Variants of a minibinder against a 4'-phosphopantetheinyl transferase

The target was a 4'-phosphopantetheinyl transferase superfamily protein from an unclassified Synechococcus.

Target sequence: MIDPSKPPAPGNPVQAAPHRLDHPGLPATVWLAGLGWLTPQRREELLALLSSDEHQRLRRWRQSDDQDRFLLGRGLLRQRLGEAMGLEPARLRFRLGPQGKPALEGLGSQDTLQFNLAHSGALVLLALHPERPVGVDVECQRPGLNWRPIARRHLPSGCLEVLEALPPGEQLSGFLQHWCRLEAGLKATGLGLAAAGAPPPPGLELHDLRLPEGYAGSLALL

Starting binder sequence: PSRVETIVNNLEEKLKEAGEELPEEFKDYDPEEDDSSPMRLDLLSYIHSFFPDASDEEIDEILRL

Predicted complex (target, then binder):
């Protein structure tokens, strides 16, 4: 049921078929897909890829858009990892790392493939790297977000002042871009939000992503 | 009771005093699930509106609900 007290997601669902982002300087492969690409046939195909555990998790989401983001994300993950490893997508197994980040369960080889998922609004992102831990985040722009206390508390010192110096119409999108950098970095390191005020680990690399209008996104590598 | 338990109880109590309930979308939040990541920002926005003085540790504990 649609909650009329929540603002609608920006724009129509993105129609993009799964594809690689094609902007220069990215040190990892980043896939993008839109919820608008899902048809009943494509949903059926992705559902067939999921494990029984993932089917249970899918059914526990209360909102249909959350279900579609989960389905598209896990389907894309299984397809791209299966392709990268030469394995059937449905046979892949996952375990959670110490901080809740999913990783492939070993298959008897020296597989170091790293990945991370994110979704927001109508977009799903999947980052892949053959060896380096990776994090990715995406956030749809949405009005009414109480971003100033979040920025004060969780973003690096000085970020709030930089954001408040922007034109008023750019402040929310600027905040979301900084938030995506924070989240991507935390996901690459496997740390929780409590680490947000600390300096990043040495060697953390951050890249802003070029995404459709209304979205902020970032990629992090260690 | 721990300060985290107090904040969780107070969030629900303050919402009830204002005639509000915790929005349904936050009831699916699972901090051990990557697919809950976008909910974290909206939940933080909500928490800061009702508990502007919560510490980072208290917010971290709430987000584990």
């Amino acid at each position: 049921m649609i909650d009329p007290s929540k603002p609608p997601a920006p724009g129509n669902p993105v129609q993009a078929a799964p594809h690689r982002l094609d902007h220069p300087g990215l040190p990892a492969t980043v896939w993008l897909a839109g919820l608008g690409w899902l048809t009943p046939q494509r949903r059926e195909e992705l559902l067939a890829l999921l494990s029984s555990d993932e089917h249970q998790r899918l059914r526990r989401w209360r909102q249909s858009d959350d279900q579609d983001r989960f389905l598209l994300g896990r389907g894309l993950l299984r397809q791209r990892l299966g392709e990268a490893m030469g394995l059937e997508p449905a046979r892949l197994r996952f375990r959670l790392g110490p901080q809740g980040k999913p990783a492939l369960e070993g298959l008897g080889s020296q597989d170091t493939l790293q990945f991370n998922l994110a979704h927001s609004g109508a977009l799903v992102l999947l980052a892949l790297h053959p060896e380096r831990p990776v994090g990715v985040d995406v956030e749809c722009q949405r009005p009414g977000l109480n971003w100033r206390p979040i920025a004060r508390r969780h973003l690096p010192s000085g970020c709030l002042e930089v954001l408040e110096a922007l034109p008023p119409g750019e402040q929310l999108s600027g905040f979301l871009q900084h938030w995506c950098r924070l989240e991507a970095g935390l996901k690459a390191t496997g740390l929780g939000l409590a680490a947000a005020g600390a300096p990043p680990p040495p060697g953390l690399e951050l890249h802003d992503l070029r995404l459709p209008e209304g979205y902020a996104g970032s990629l992090a590598l260690l | 009771p721990s300060r985290v338990e107090t904040i969780v109880n107070n969030l629900e109590e303050k919402l009830k005093e204002a005639g509000e309930e915790l929005p349904e979308e936050f009831k699916d939040y699972d901090p051990e699930e990557d697919d809950s990541s976008p909910m974290r920002l909206d939940l933080l926005s909500y928490i800061h509106s009702f508990f502007p003085d919560a510490s980072d540790e208290e917010i971290d504990e709430i987000l584990r609900l």

All structures and binding outcomes described here were predicted by computation, and none was measured in an experiment.

1. The first variant combined S37R, R40W and S55D, all in binder loops. R40 had formed a salt bridge with target E183, while S37 had grazed target D137, E183 and K187, and S55 had grazed target R153. The variant was predicted to bind more tightly than the start and became the running best. W40 lay against target W179 and L193, whereas R37 and D55 found no lasting partner. Covering nonpolar surface with an indole ring may have outweighed the lost salt bridge, although no substitution was tested alone.

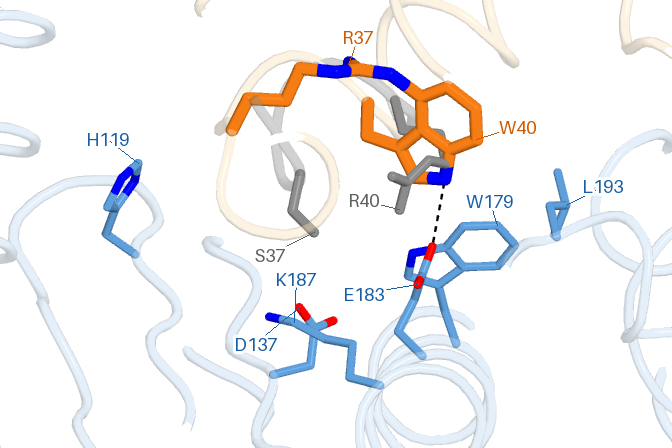
R40W and S37R near target W179, E183, K187 and L193, with old side chains in gray, new ones in orange and target residues in blue. Only one of the repeated predictions is pictured each time, with dashes for its possible hydrogen bonds; only those that persist from model to model count as bonds in the text.

2. D35N replaced a carboxylate with an amide in the binder's second helix. In the running best, D35 had only brushed target Q99. The substitution was predicted to stabilize the complex and was carried forward. N35 rested against target G100, and binder E33 exchanged its salt bridge to target R57 for a hydrogen bond to target H119. A neutral amide is less costly to take out of water than a charge, which may have favored this local arrangement.

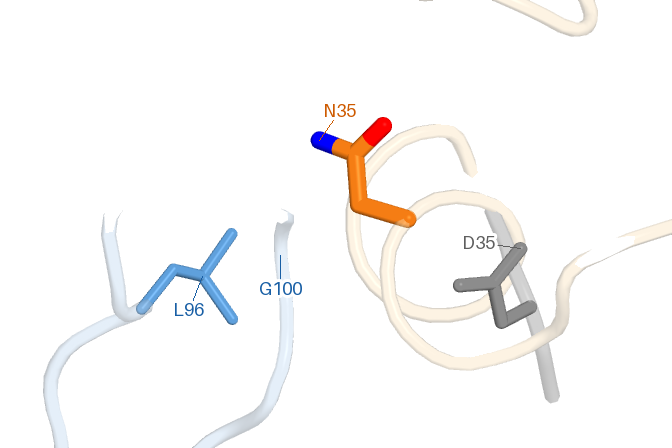
D35N near target L96 and G100, with the old binder superimposed on the new pose.

3. E32F, S36E and H48Q were made together. Binder E32 had paired with target R57 and touched L96, though it lay near the like charge of D53. Binder S36 had skimmed target G100, P102 and K187, and H48 had leaned on target P149. This variant came out behind in the prediction and was dropped. F32 still touched target R57 and Q48 still touched P149, but the salt bridge was gone, as was the bond from binder E33 to target H119. These polar losses were a plausible cause.

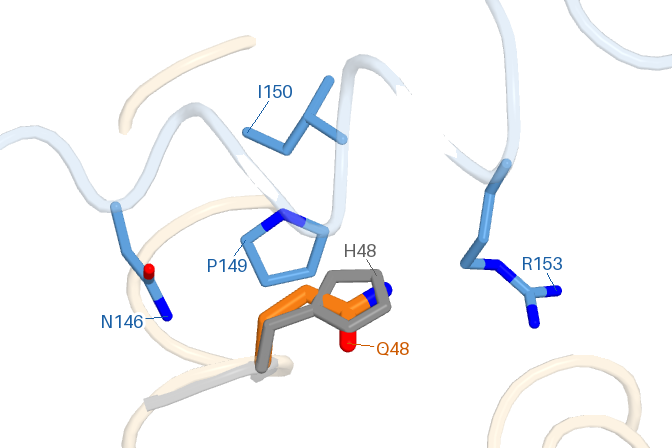
H48Q beside target N146, P149, I150 and R153.

4. L44Y altered a leucine in the binder's third helix that had sat against target I150 and W179. The variant was predicted to bind more weakly, so leucine stayed. Y44 kept both partners and also reached target L193, so the contacts alone did not explain the result. The larger, rigid ring or its hydroxyl may have fitted this nonpolar patch less comfortably.

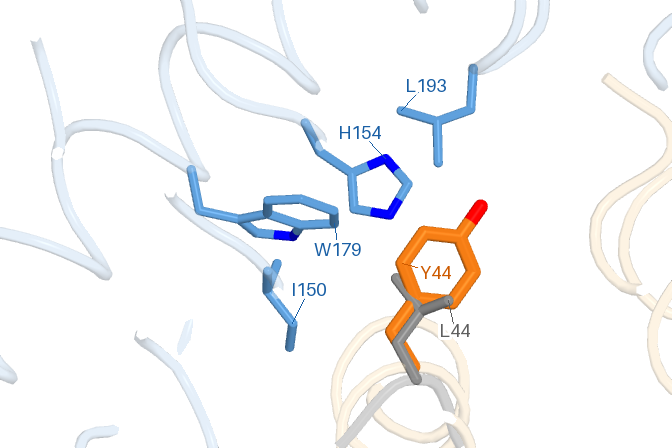
L44Y among target I150, H154, W179 and L193.

5. This variant carried E33D, M39F and S45N. Binder E33 had hydrogen-bonded to target H119. The loop residue M39 had nestled among target H154, W179 and L193, its backbone bonded to E183, and binder S45 had met target L145 and the backbone of N146. The set was predicted to destabilize the complex and was not kept. N45 preserved the serine's contacts, but D33 only grazed target R57 and F70, and F39 had no stable partner. A shorter acid and a stiffer hydrophobic side chain may each have failed to reach the former site.

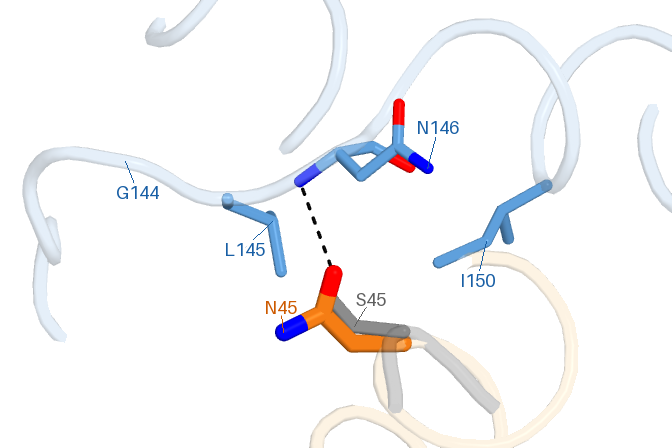
S45N beside target G144, L145, N146 and I150.

6. E33D and N35D in the second helix were combined with D60N in the fourth. Binder E33 had bonded to target H119, N35 had touched target G100, and D60 had formed a salt bridge with target R153. The prediction placed this variant behind the running best. The binder shifted, D33 paired with target R57, and D35 paired with R57 and R74 while touching F70. N60 held no partner, and binder D30 lost target R57 and W61. The new salt bridges apparently did not repay the interactions given up.

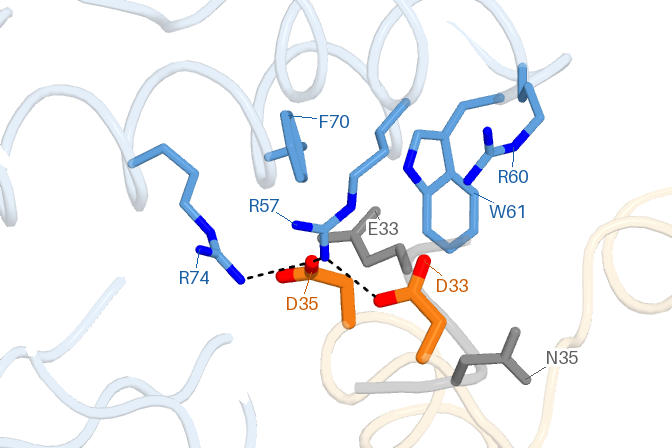
N35D and E33D near target R57, F70 and R74, with the old binder superimposed on the new pose.

7. R3E, N35D and L44A changed three different helices. Binder R3 had brushed target L193, N35 had touched target G100, and L44 had covered target I150 and W179. Predicted binding was about the same, and the running best stood. In a shifted pose, E3 made no lasting contact, A44 retained only target I150, and D35 paired with target K187. Binder D30 and D34 gained salt bridges to target R60 and R74, respectively. Added charge pairing may have offset the reduced nonpolar contact.

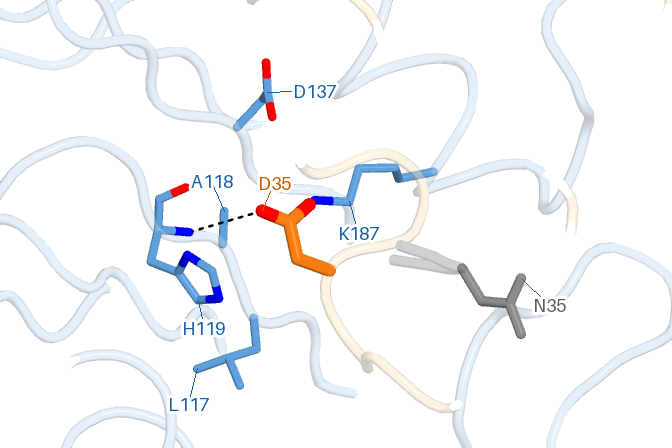
N35D near target H119, D137 and K187, with the old binder superimposed on the new pose.

8. S36Y, L41E and S45F were introduced together. Binder S36 had made only glancing contacts, whereas L41 had been surrounded by target E139, L145, I150, F175 and W179, and S45 had touched target L145 and bonded to the N146 backbone. The variant was predicted to bind far more weakly and was discarded. The pose shifted, leaving E41 near the target acids D137, E139 and E183, while F45 took over much of the leucine's site. Y36 lay along target G100, K101 and P102. Charge repulsion and loss of the leucine anchor probably contributed, though the effects were not separated.

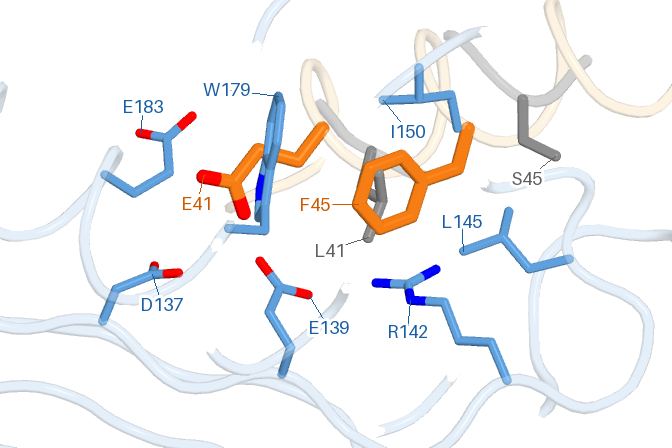
L41E and S45F among target D137, E139, L145, I150, W179 and E183.

9. M39D put an acid in place of the loop methionine that had contacted target H154, W179 and L193. It came out behind in the prediction, and methionine was retained. D39 formed a salt bridge with target R142 but also approached the like charge of E139. Binder E32 lost its salt bridge to target R57, and E33 its bond to target H119. Taken with variant 5, this suggested that position 39 suited a side chain both nonpolar and flexible.

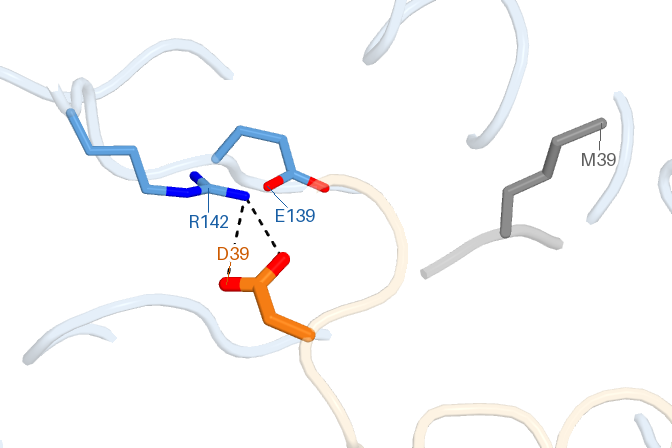
M39D near target E139 and R142, with the old binder superimposed on the new pose.

10. R3G removed a side chain in the first helix that had only just reached target L193. The prediction was essentially unchanged, and the substitution was not adopted. G3 had no stable contact, while binder R37 gained a salt bridge to target E183 and contacts with K187 and the L191 backbone. Position 3 seemed too peripheral to matter much, and the added contacts brought no evident net benefit.

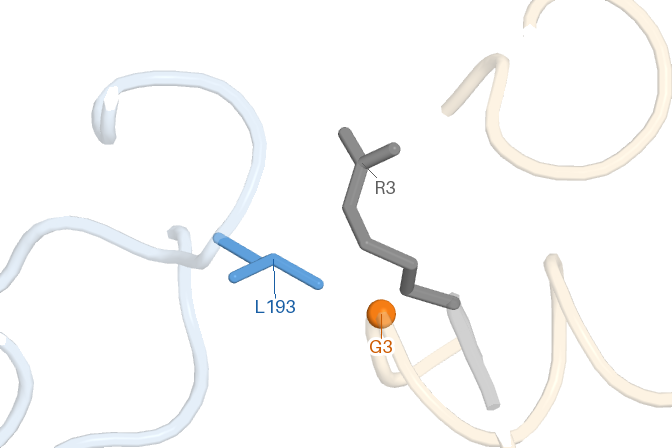
R3G near target L193.

11. N35D, S36P and H48D made up this variant. Binder N35 had rested on target G100, S36 had lightly touched target G100, P102 and K187, and H48 had met target P149. The combination was predicted to destabilize the complex greatly and was rejected. Yet D35 paired with target K187, and D48 paired with target R153 while keeping P149. P36 had no partner, and binder E33 lost target H119. Proline lacks a backbone amide hydrogen and may have strained the second helix, but its share of the loss was not isolated.

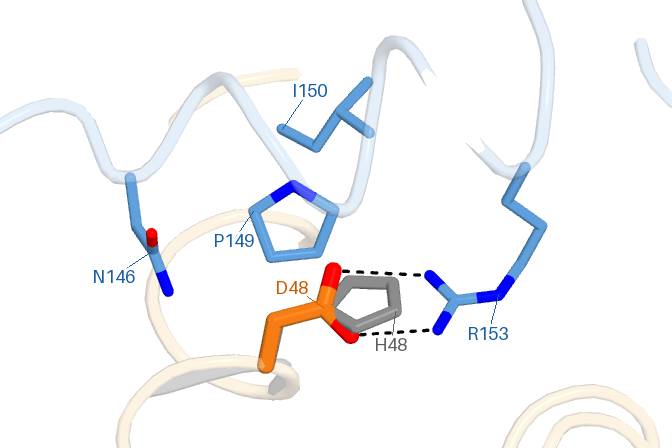
H48D beside target N146, P149, I150 and R153.

12. D60L replaced the aspartate in the fourth helix that had paired with target R153. Weaker binding was predicted, so aspartate remained. L60 found nothing to rest against on the target, and nearby binder D56 lost its salt bridge to target R152, although it gained packing against R153. These adjacent arginines appeared to favor acidic partners, consistent with the variant containing D60N.

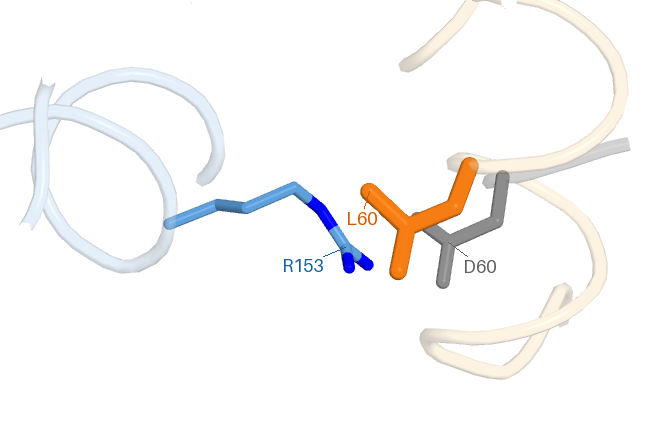
D60L near target R153.

13. R3K exchanged one basic residue for another where the binder had skimmed target L193. The variant came out about level in the prediction and did not replace the running best. K3 grazed target G192, while binder D56 and I59 lost interactions with target R153. The result again suggested a tolerant position, although the contacts did not show why those losses cost so little.

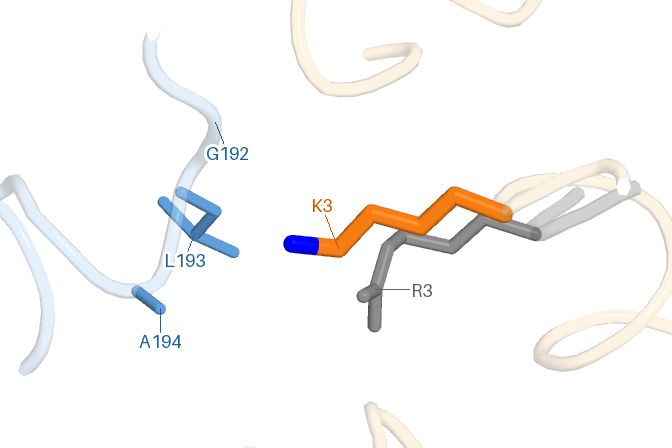
R3K near target G192, L193 and A194.

14. D28P changed a binder loop residue that had lain against target W61 and R62 and hydrogen-bonded to the R62 backbone, despite the nearby acid D66. The variant was predicted to bind more weakly and was set aside. P28 made no persistent contact. Binder Y29 gained a backbone hydrogen bond to target R60, and E33 switched from target H119 to R57. Proline could not reproduce the aspartate's side-chain hydrogen bond and may also have reshaped the loop.

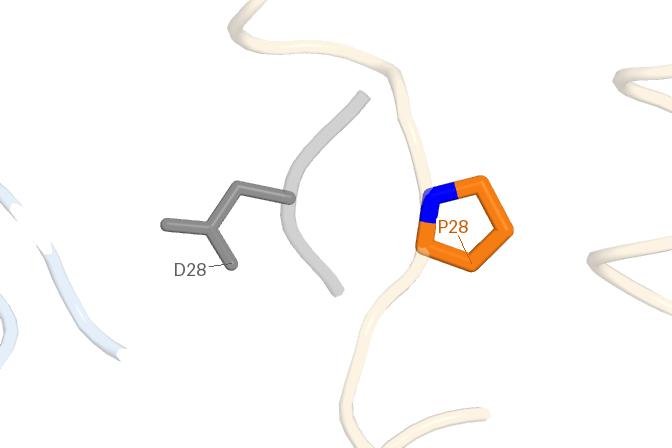
D28P, with the old binder superimposed on the new pose and no target residue near enough to be drawn.

15. L65I altered the binder's C-terminal residue, which had leaned on target L193. Predicted stability hardly moved, and leucine was kept. I65 touched target A194 instead, binder P38 gained contact with target G192, and binder D30 paired with target R60. The chain end probably had enough freedom to accommodate either branched side chain.

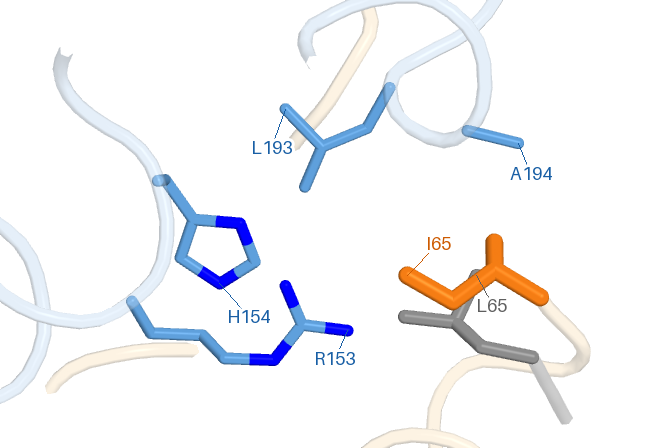
L65I near target R153, H154, L193 and A194.

16. R37M, D42T and L44R were combined. Binder R37 had brushed target E183, D42 had formed a salt bridge with target R142, and L44 had sat on target I150 and W179. The variant came out far behind in the prediction and was not carried forward. The binder adopted a different pose, with the M37 backbone bonded to target R153, T42 against target L186, and R44 paired with target E183 but close to the like charge of K187. Losing a salt bridge and a nonpolar contact together probably unseated the third helix.

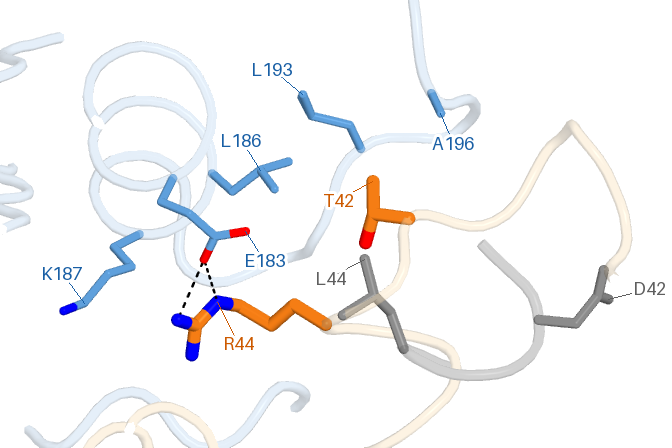
L44R and D42T near target E183, L186 and K187, with the old binder superimposed on the new pose.

The best design overall was variant 2, which carried D35N, S37R, R40W and S55D. It was predicted to bind far more tightly than the start, and its interface was modelled with confidence.

Final binder sequence: PSRVETIVNNLEEKLKEAGEELPEEFKDYDPEEDNSRPMWLDLLSYIHSFFPDADDEEIDEILRL

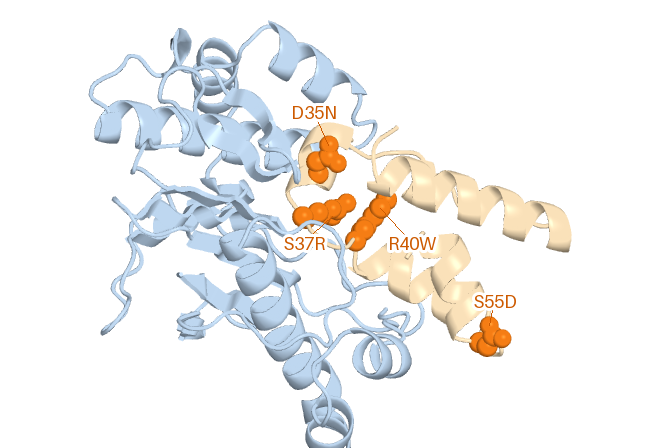
The final complex, with the target in pale blue, the binder in pale orange and the side chains that differ from the start as orange spheres.

The predictions favored a nonpolar center, with binder M39, L41 and L44 covering target L145, I150, F175, W179 and L193. Aliphatic side chains and methionine suited it, while every variant that placed a charge or an aromatic ring at these positions fell behind. Binder W40 arrived in a favorable combination but held no steady target contact in the final model, where M39 covered its earlier partners.

Around that center, the predictions favored acids facing the target's arginines: binder D28 at target R62, D30 and E32 at R57, D42 at R142, and D56 and D60 at R153. They preferred asparagine to aspartate at binder position 35 in the one direct comparison, and the best model had hydrogen bonds from binder E33 to target H119 and from binder S45 and S49 to target N146. Binder positions 3 and 65 tolerated the substitutions tried. The predictions argued against proline at position 28, and possibly at 36, against removing the acid at 60, and against giving up nonpolar packing for a new salt bridge.